Q: The target is a glutaredoxin-like protein from an unclassified Coemansia, possibly one domain of it: MVAKRGAQRLMLTMFTHNRCQLCVHAKEALEHVRQQIPFDIKEVDIRKPGNEAWFEEYKHDVPVIHVNDEFLLWHRVDVAETVAKLQKIQESGSGQQSSAGPGDTRE

The starting nanobody, numbered sequentially along the chain, is: QVQLVESGGGLVQPRGSLRLSCAASGFTGSFNGLSWYRQAPGKEREMVSTILIKTGITNYSDSVKGRFTISRDNAKNTVYLHMNSLKPEDTAVYYCNAKGTRPSPWGQGTQVTVSS

Every structure and effect here is predicted, and none comes from measurement.

Is it true that S to G at binder position 30 would leave binding unaffected?

A: Yes, predicted binding is essentially unaffected. Neither residue makes a lasting contact from this CDR1 site. Binder Y37 gains a hydrogen bond to target D61, to no evident benefit. The starting sequence remains the working design.

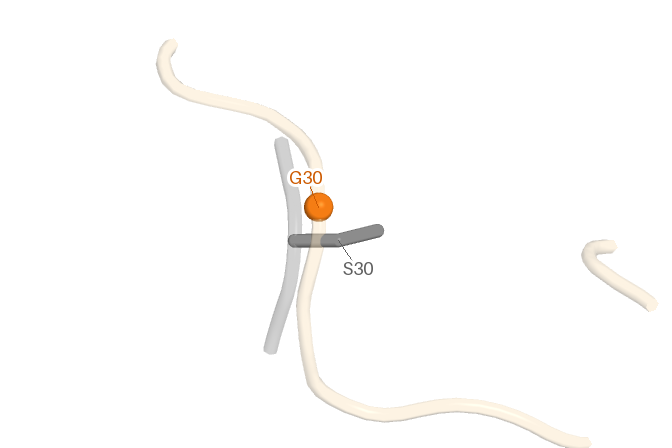
S to G at position 30, with the old binder overlaid on the new pose, the old side chain gray and the new orange; target residues, blue in close-ups, are too distant to appear. In every panel, a dashed line is a polar contact in that particular model; the text goes by what most predictions agree on, which may be fewer bonds.

Q: Tell me whether I to E at position 57 affects binding.

A: It seems to: predicted binding weakens. In CDR2, I57 lies against K85, K88 and I89 on a target helix. Glutamate keeps touching K85 and forms a salt bridge with K88, but loses I89. Binder T55 also lets go of that helix, and binder N59 loses its hydrogen bond to the target's L72 backbone. Despite new contacts elsewhere, charge pairing appears a poor substitute for isoleucine's nonpolar fit. I57 stays.

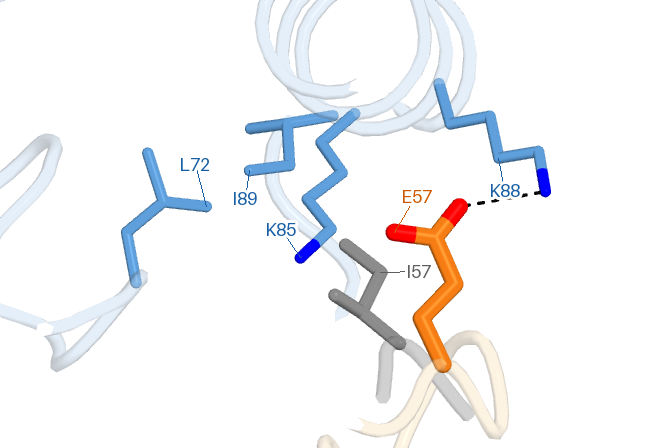
I to E at position 57, with target L72, K85, K88 and I89.

Q: Estimate whether T to S at position 55 with I to Q at position 57 improves, impairs or maintains binding.

A: It likely impairs it, by the prediction. Binder T55 touches target I89 and makes a backbone hydrogen bond to K88; serine keeps neither. Glutamine at 57 hydrogen-bonds to the target's K85 backbone and still meets K88, but not I89. Lost nonpolar contact with I89 may be the cost, though the mutations' shares are unknown. Neither is kept.

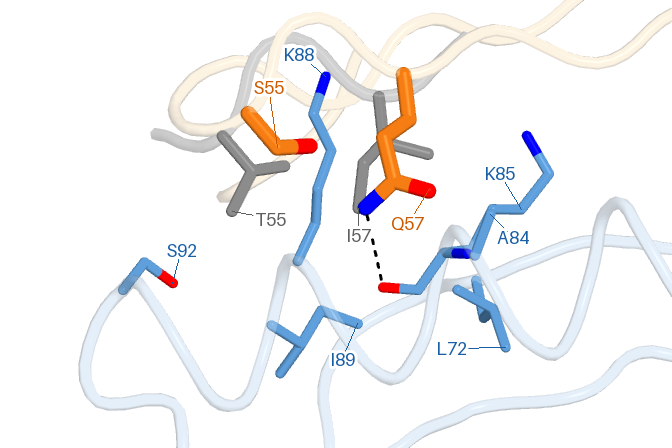
T to S at position 55 and I to Q at position 57, with target residues including K85, K88 and I89.

Q: Would K to R at position 99 leave binding unaffected?

A: Yes, essentially, in the prediction. This CDR3 lysine has no stable contact, whereas arginine forms a salt bridge with target E57, hydrogen-bonds to Y58 and rests against F71. The cost of immobilizing a long side chain and stripping away its water may cancel those gains. The working design keeps K99.

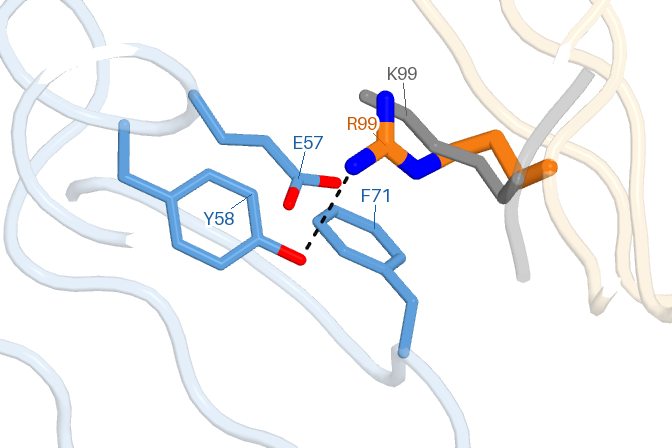
K to R at position 99, with target E57, Y58 and F71.

Q: Does I to M at position 57 with R to K at position 102 affect binding?

A: It seems to: modelled binding weakens. Methionine reaches the same target residues as isoleucine, and lysine in CDR3 grazes target W54 just as arginine does. However, binder T55 loses target I89, and binder N59 loses target L73. Branched isoleucine may brace CDR2 better than flexible methionine, but the lysine could also be responsible. The mutant is set aside.

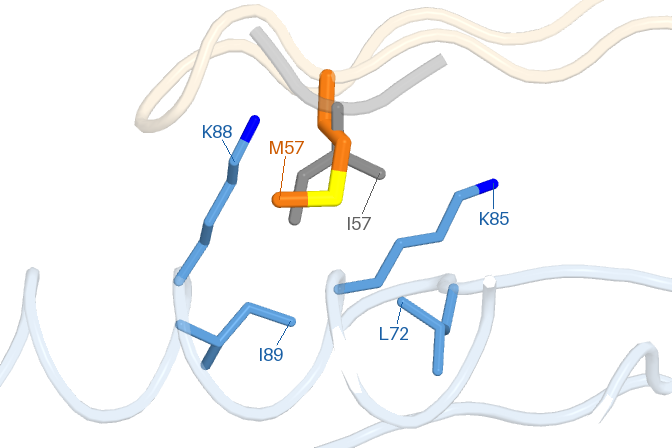
I to M at position 57, with target L72, K85, K88 and I89.

Q: Estimate the effect on binding of L to M at position 34 with I to L at position 53.

A: Predicted binding improves. Neither site, in CDR1 and CDR2 respectively, holds a contact before or after. Elsewhere, binder Y37 gains a hydrogen bond to target D61 and binder S104 to target E57, while binder T55 loses target I89. The mutations may subtly reposition the loops, but the contacts leave the cause unclear, and neither can be credited alone. Both enter the working design.

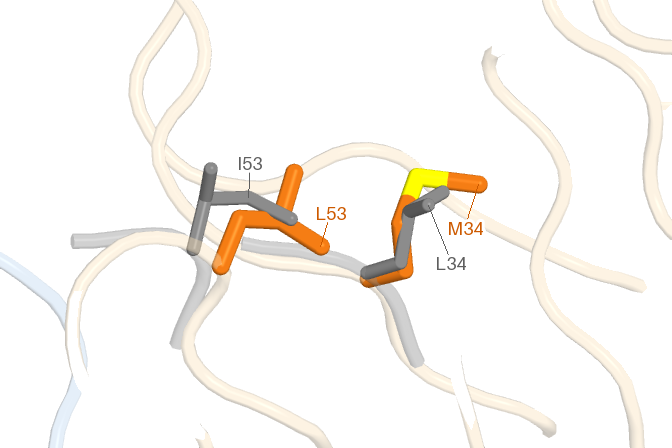
L to M at position 34 and I to L at position 53, with no target residue near enough to draw.

Q: Is it true that T to P at position 50 with I to P at position 57 would leave binding unaffected?

A: No, predicted binding drops sharply. In the working design, CDR2's T50 sits against target F71 and W74, and I57 against the target helix. The mutant cannot be placed reliably, so its contacts are unknown. Proline restricts the backbone and lacks an amide hydrogen, so either mutation could distort CDR2. Neither is kept.

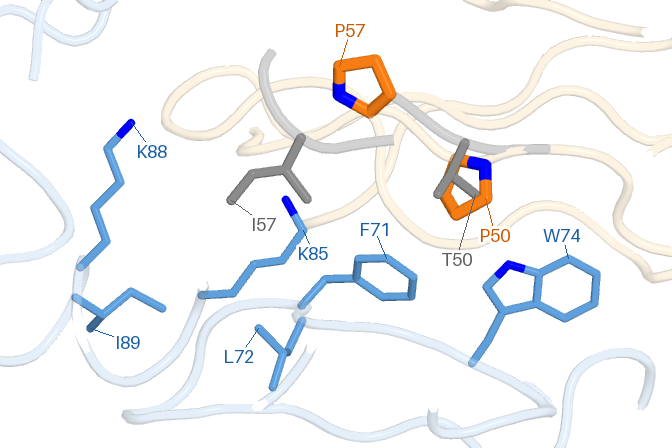
T to P at position 50 and I to P at position 57, with target F71, L72, W74, K85, K88 and I89.

Q: Tell me whether N to R at position 59 with R to L at position 102 affects binding.

A: It seems to: predicted binding is far weaker. Binder N59 hydrogen-bonds to the target's L72 backbone and to K85 while nestling against L73 and W74; binder R102 only skims target W54 and E57. The mutant has no trustworthy pose. A long, positive arginine plausibly fits badly beside target K85, though the leucine's part cannot be separated. The working design is unchanged.

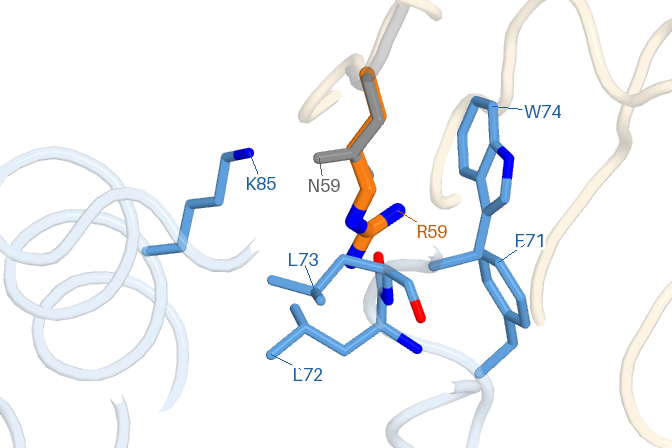
N to R at position 59, overlaid on the earlier design's pose, with target F71, L72, L73, W74 and K85.

Q: Does G to A at position 33 improve, impair or maintain binding?

A: It likely improves it, and the predicted gain is large. Glycine in CDR1 makes no lasting contact, while alanine's methyl group meets F71 on a target strand. A small side chain here probably fills space beside the aromatic ring and may also steady the loop. A33 joins the working design.

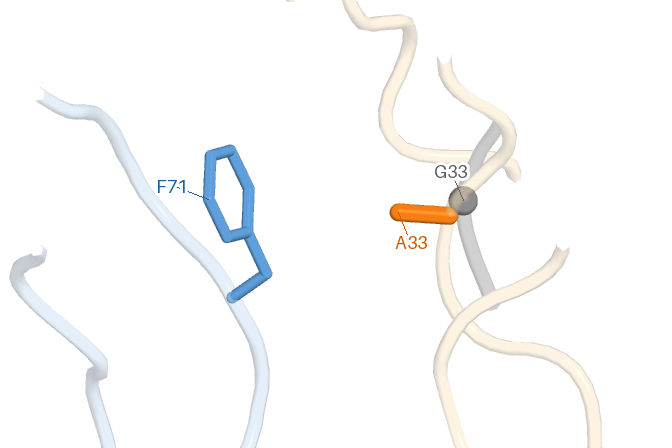
G to A at position 33, with target F71.

Q: Would N to E at position 32 with S to G at position 104 leave binding unaffected?

A: No, predicted binding drops. CDR1's N32 lies against target E70, and glutamate keeps that contact but brings like charges together. In CDR3, glycine removes S104's hydrogen bond to target E57. Repulsion and the missing bond could both contribute. Neither mutation is kept.

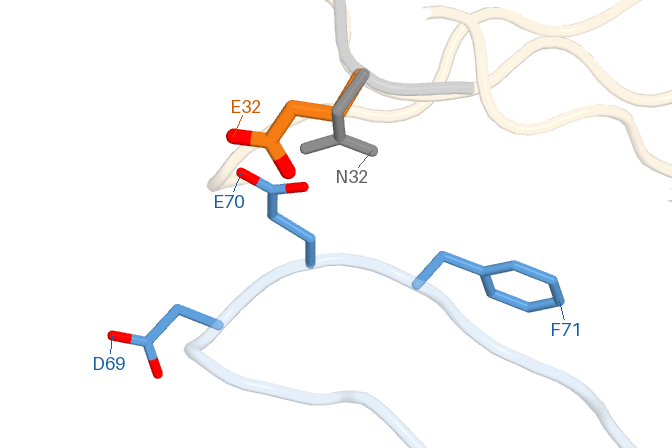
N to E at position 32, with target D69, E70 and F71.

Q: Tell me whether R to V at position 102 with S to G at position 104 affects binding.

A: It doesn't appear to in the prediction. Arginine now rests on target W54, which valine only brushes here, and glycine again gives up the hydrogen bond to target E57. Binder Y37, S61 and T101 gain contacts, while binder K65 loses its salt bridge with target E81. Gains and losses may balance. The working design stays as it is.

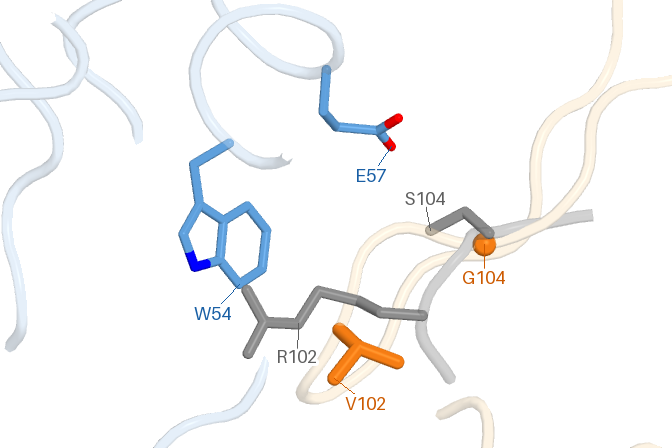
R to V at position 102 and S to G at position 104, with target W54 and E57.

Q: Estimate whether F to Y at position 27 improves, impairs or maintains binding.

A: It likely maintains it, by the prediction. Neither ring engages the target steadily from this CDR1 site, so the added hydroxyl seems to find no partner. F27 stays.

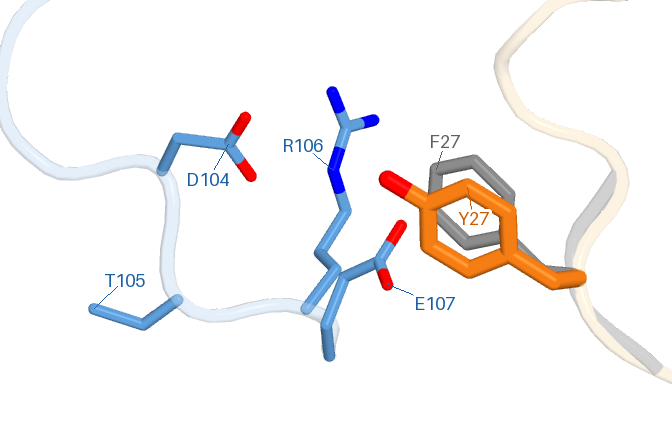
F to Y at position 27, with target D104, T105, R106 and E107.

Q: Is it true that F to I at position 27 would leave binding unaffected?

A: Yes, computed binding is essentially unaffected. Isoleucine makes no persistent contact either, suggesting that the interface does not need an aromatic ring here. F27 is retained.

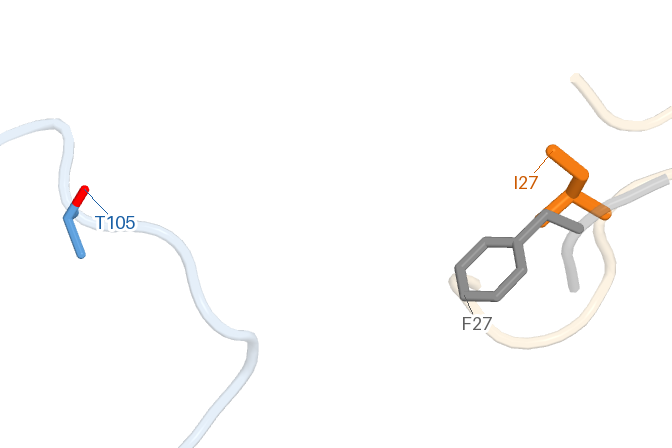
F to I at position 27, with target T105.

Q: Does R to V at position 102 on its own affect binding?

A: It seems to: predicted binding improves. Arginine contacts target W54, whereas valine settles against both A53 and W54, a nonpolar patch that plausibly suits it. Binder S104 adds a backbone hydrogen bond to target E57, and binder Y37 closes against target D61. Since valine brings no gain alongside glycine at 104, the serine appears to matter. V102 enters the working design.

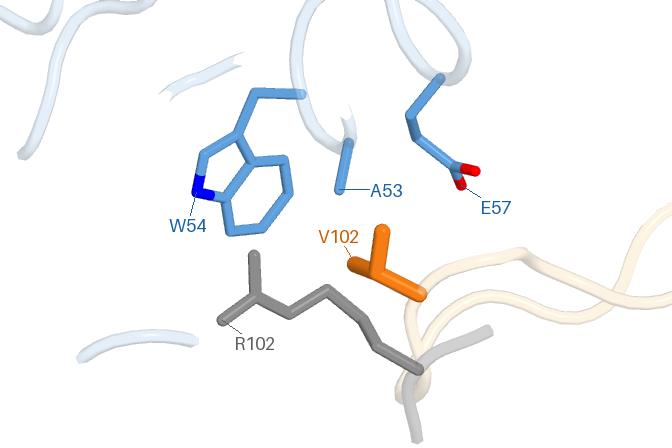
R to V at position 102, with target A53, W54 and E57.

Q: Estimate the effect on binding of A to S at position 33.

A: Predicted binding holds about steady. Serine touches target F71 more lightly than alanine, and binder N32 loses a hydrogen bond to that residue's backbone. Having a small side chain, rather than none, may matter more than close nonpolar contact. A33 stays.

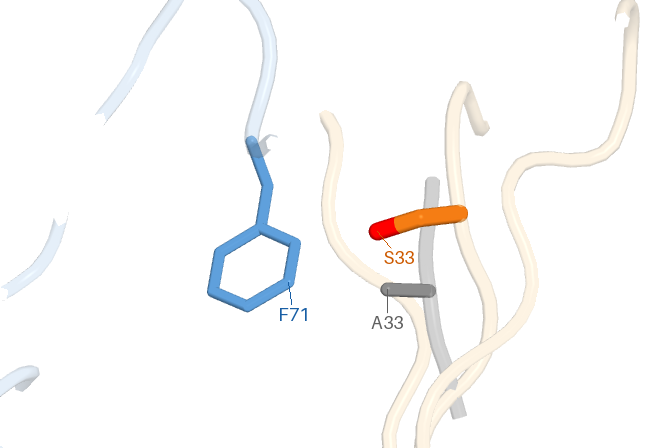
A to S at position 33, with target F71.

Q: Would V to M at position 102 leave binding unaffected?

A: Yes, essentially, in the prediction. Methionine keeps the contacts with target A53 and W54 and extends to E57, but binder S104 loses its backbone hydrogen bond to that glutamate. Either nonpolar side chain seems to serve. V102 stays.

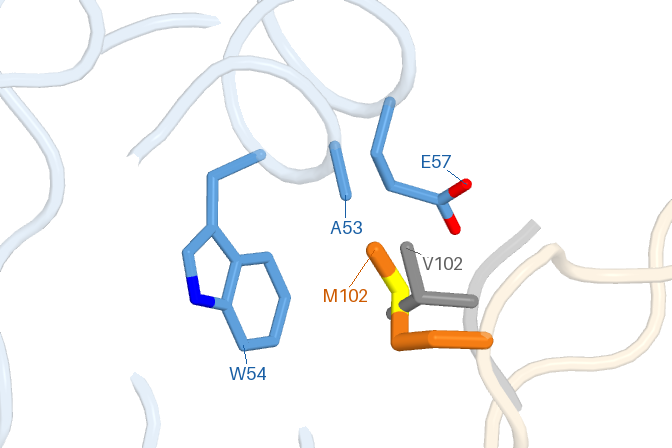
V to M at position 102, with target A53, W54 and E57.

Q: Which design is best overall?

A: The working design, carrying G to A at position 33, L to M at 34, I to L at 53 and R to V at 102. It is predicted to bind far better than the start, with a confidently modelled interface: QVQLVESGGGLVQPRGSLRLSCAASGFTGSFNAMSWYRQAPGKEREMVSTILLKTGITNYSDSVKGRFTISRDNAKNTVYLHMNSLKPEDTAVYYCNAKGTVPSPWGQGTQVTVSS

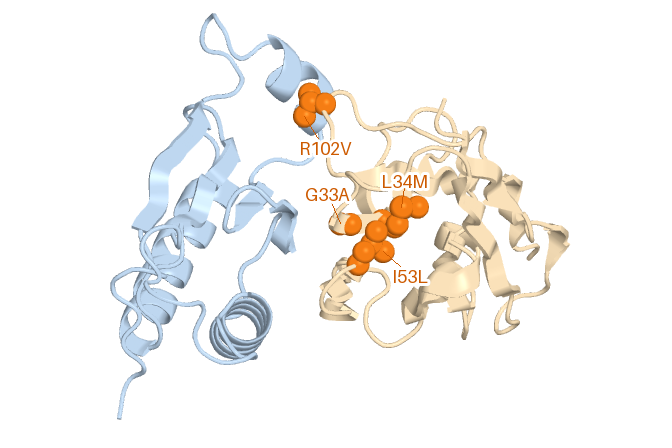
The final complex, with the target pale blue, the binder pale orange and the changed side chains as orange spheres.

Q: What does this target want from a binder?

A: The predictions favor close coverage of its strand from E70 to W74. That means a small side chain, alanine or serine, at binder position 33, with binder M47, T50 and L52 against the strand and neutral asparagines at 32 and 59 hydrogen-bonding to its backbone.

On the target helix bearing K85, K88 and I89, they favor binder T55 and branched, nonpolar I57. Beside target A53 and W54, they favor valine or methionine at binder position 102, with S104 bonding to target E57. Binder M34 and L53 help as a pair, apparently indirectly. Framework salt bridges, binder D62 to target R76 and binder K65 to target E81, complete the interface, though neither is tested directly.

Avoid glutamate at binder position 57 and glycine at 33. Prolines in CDR2, arginine at 59, glutamate at 32 and glycine at 104 also look unfavorable, but appear only in combined mutants. The changes at 27 and 30 make little predicted difference, and as arginine at 99 shows, extra contacts alone need not strengthen predicted binding.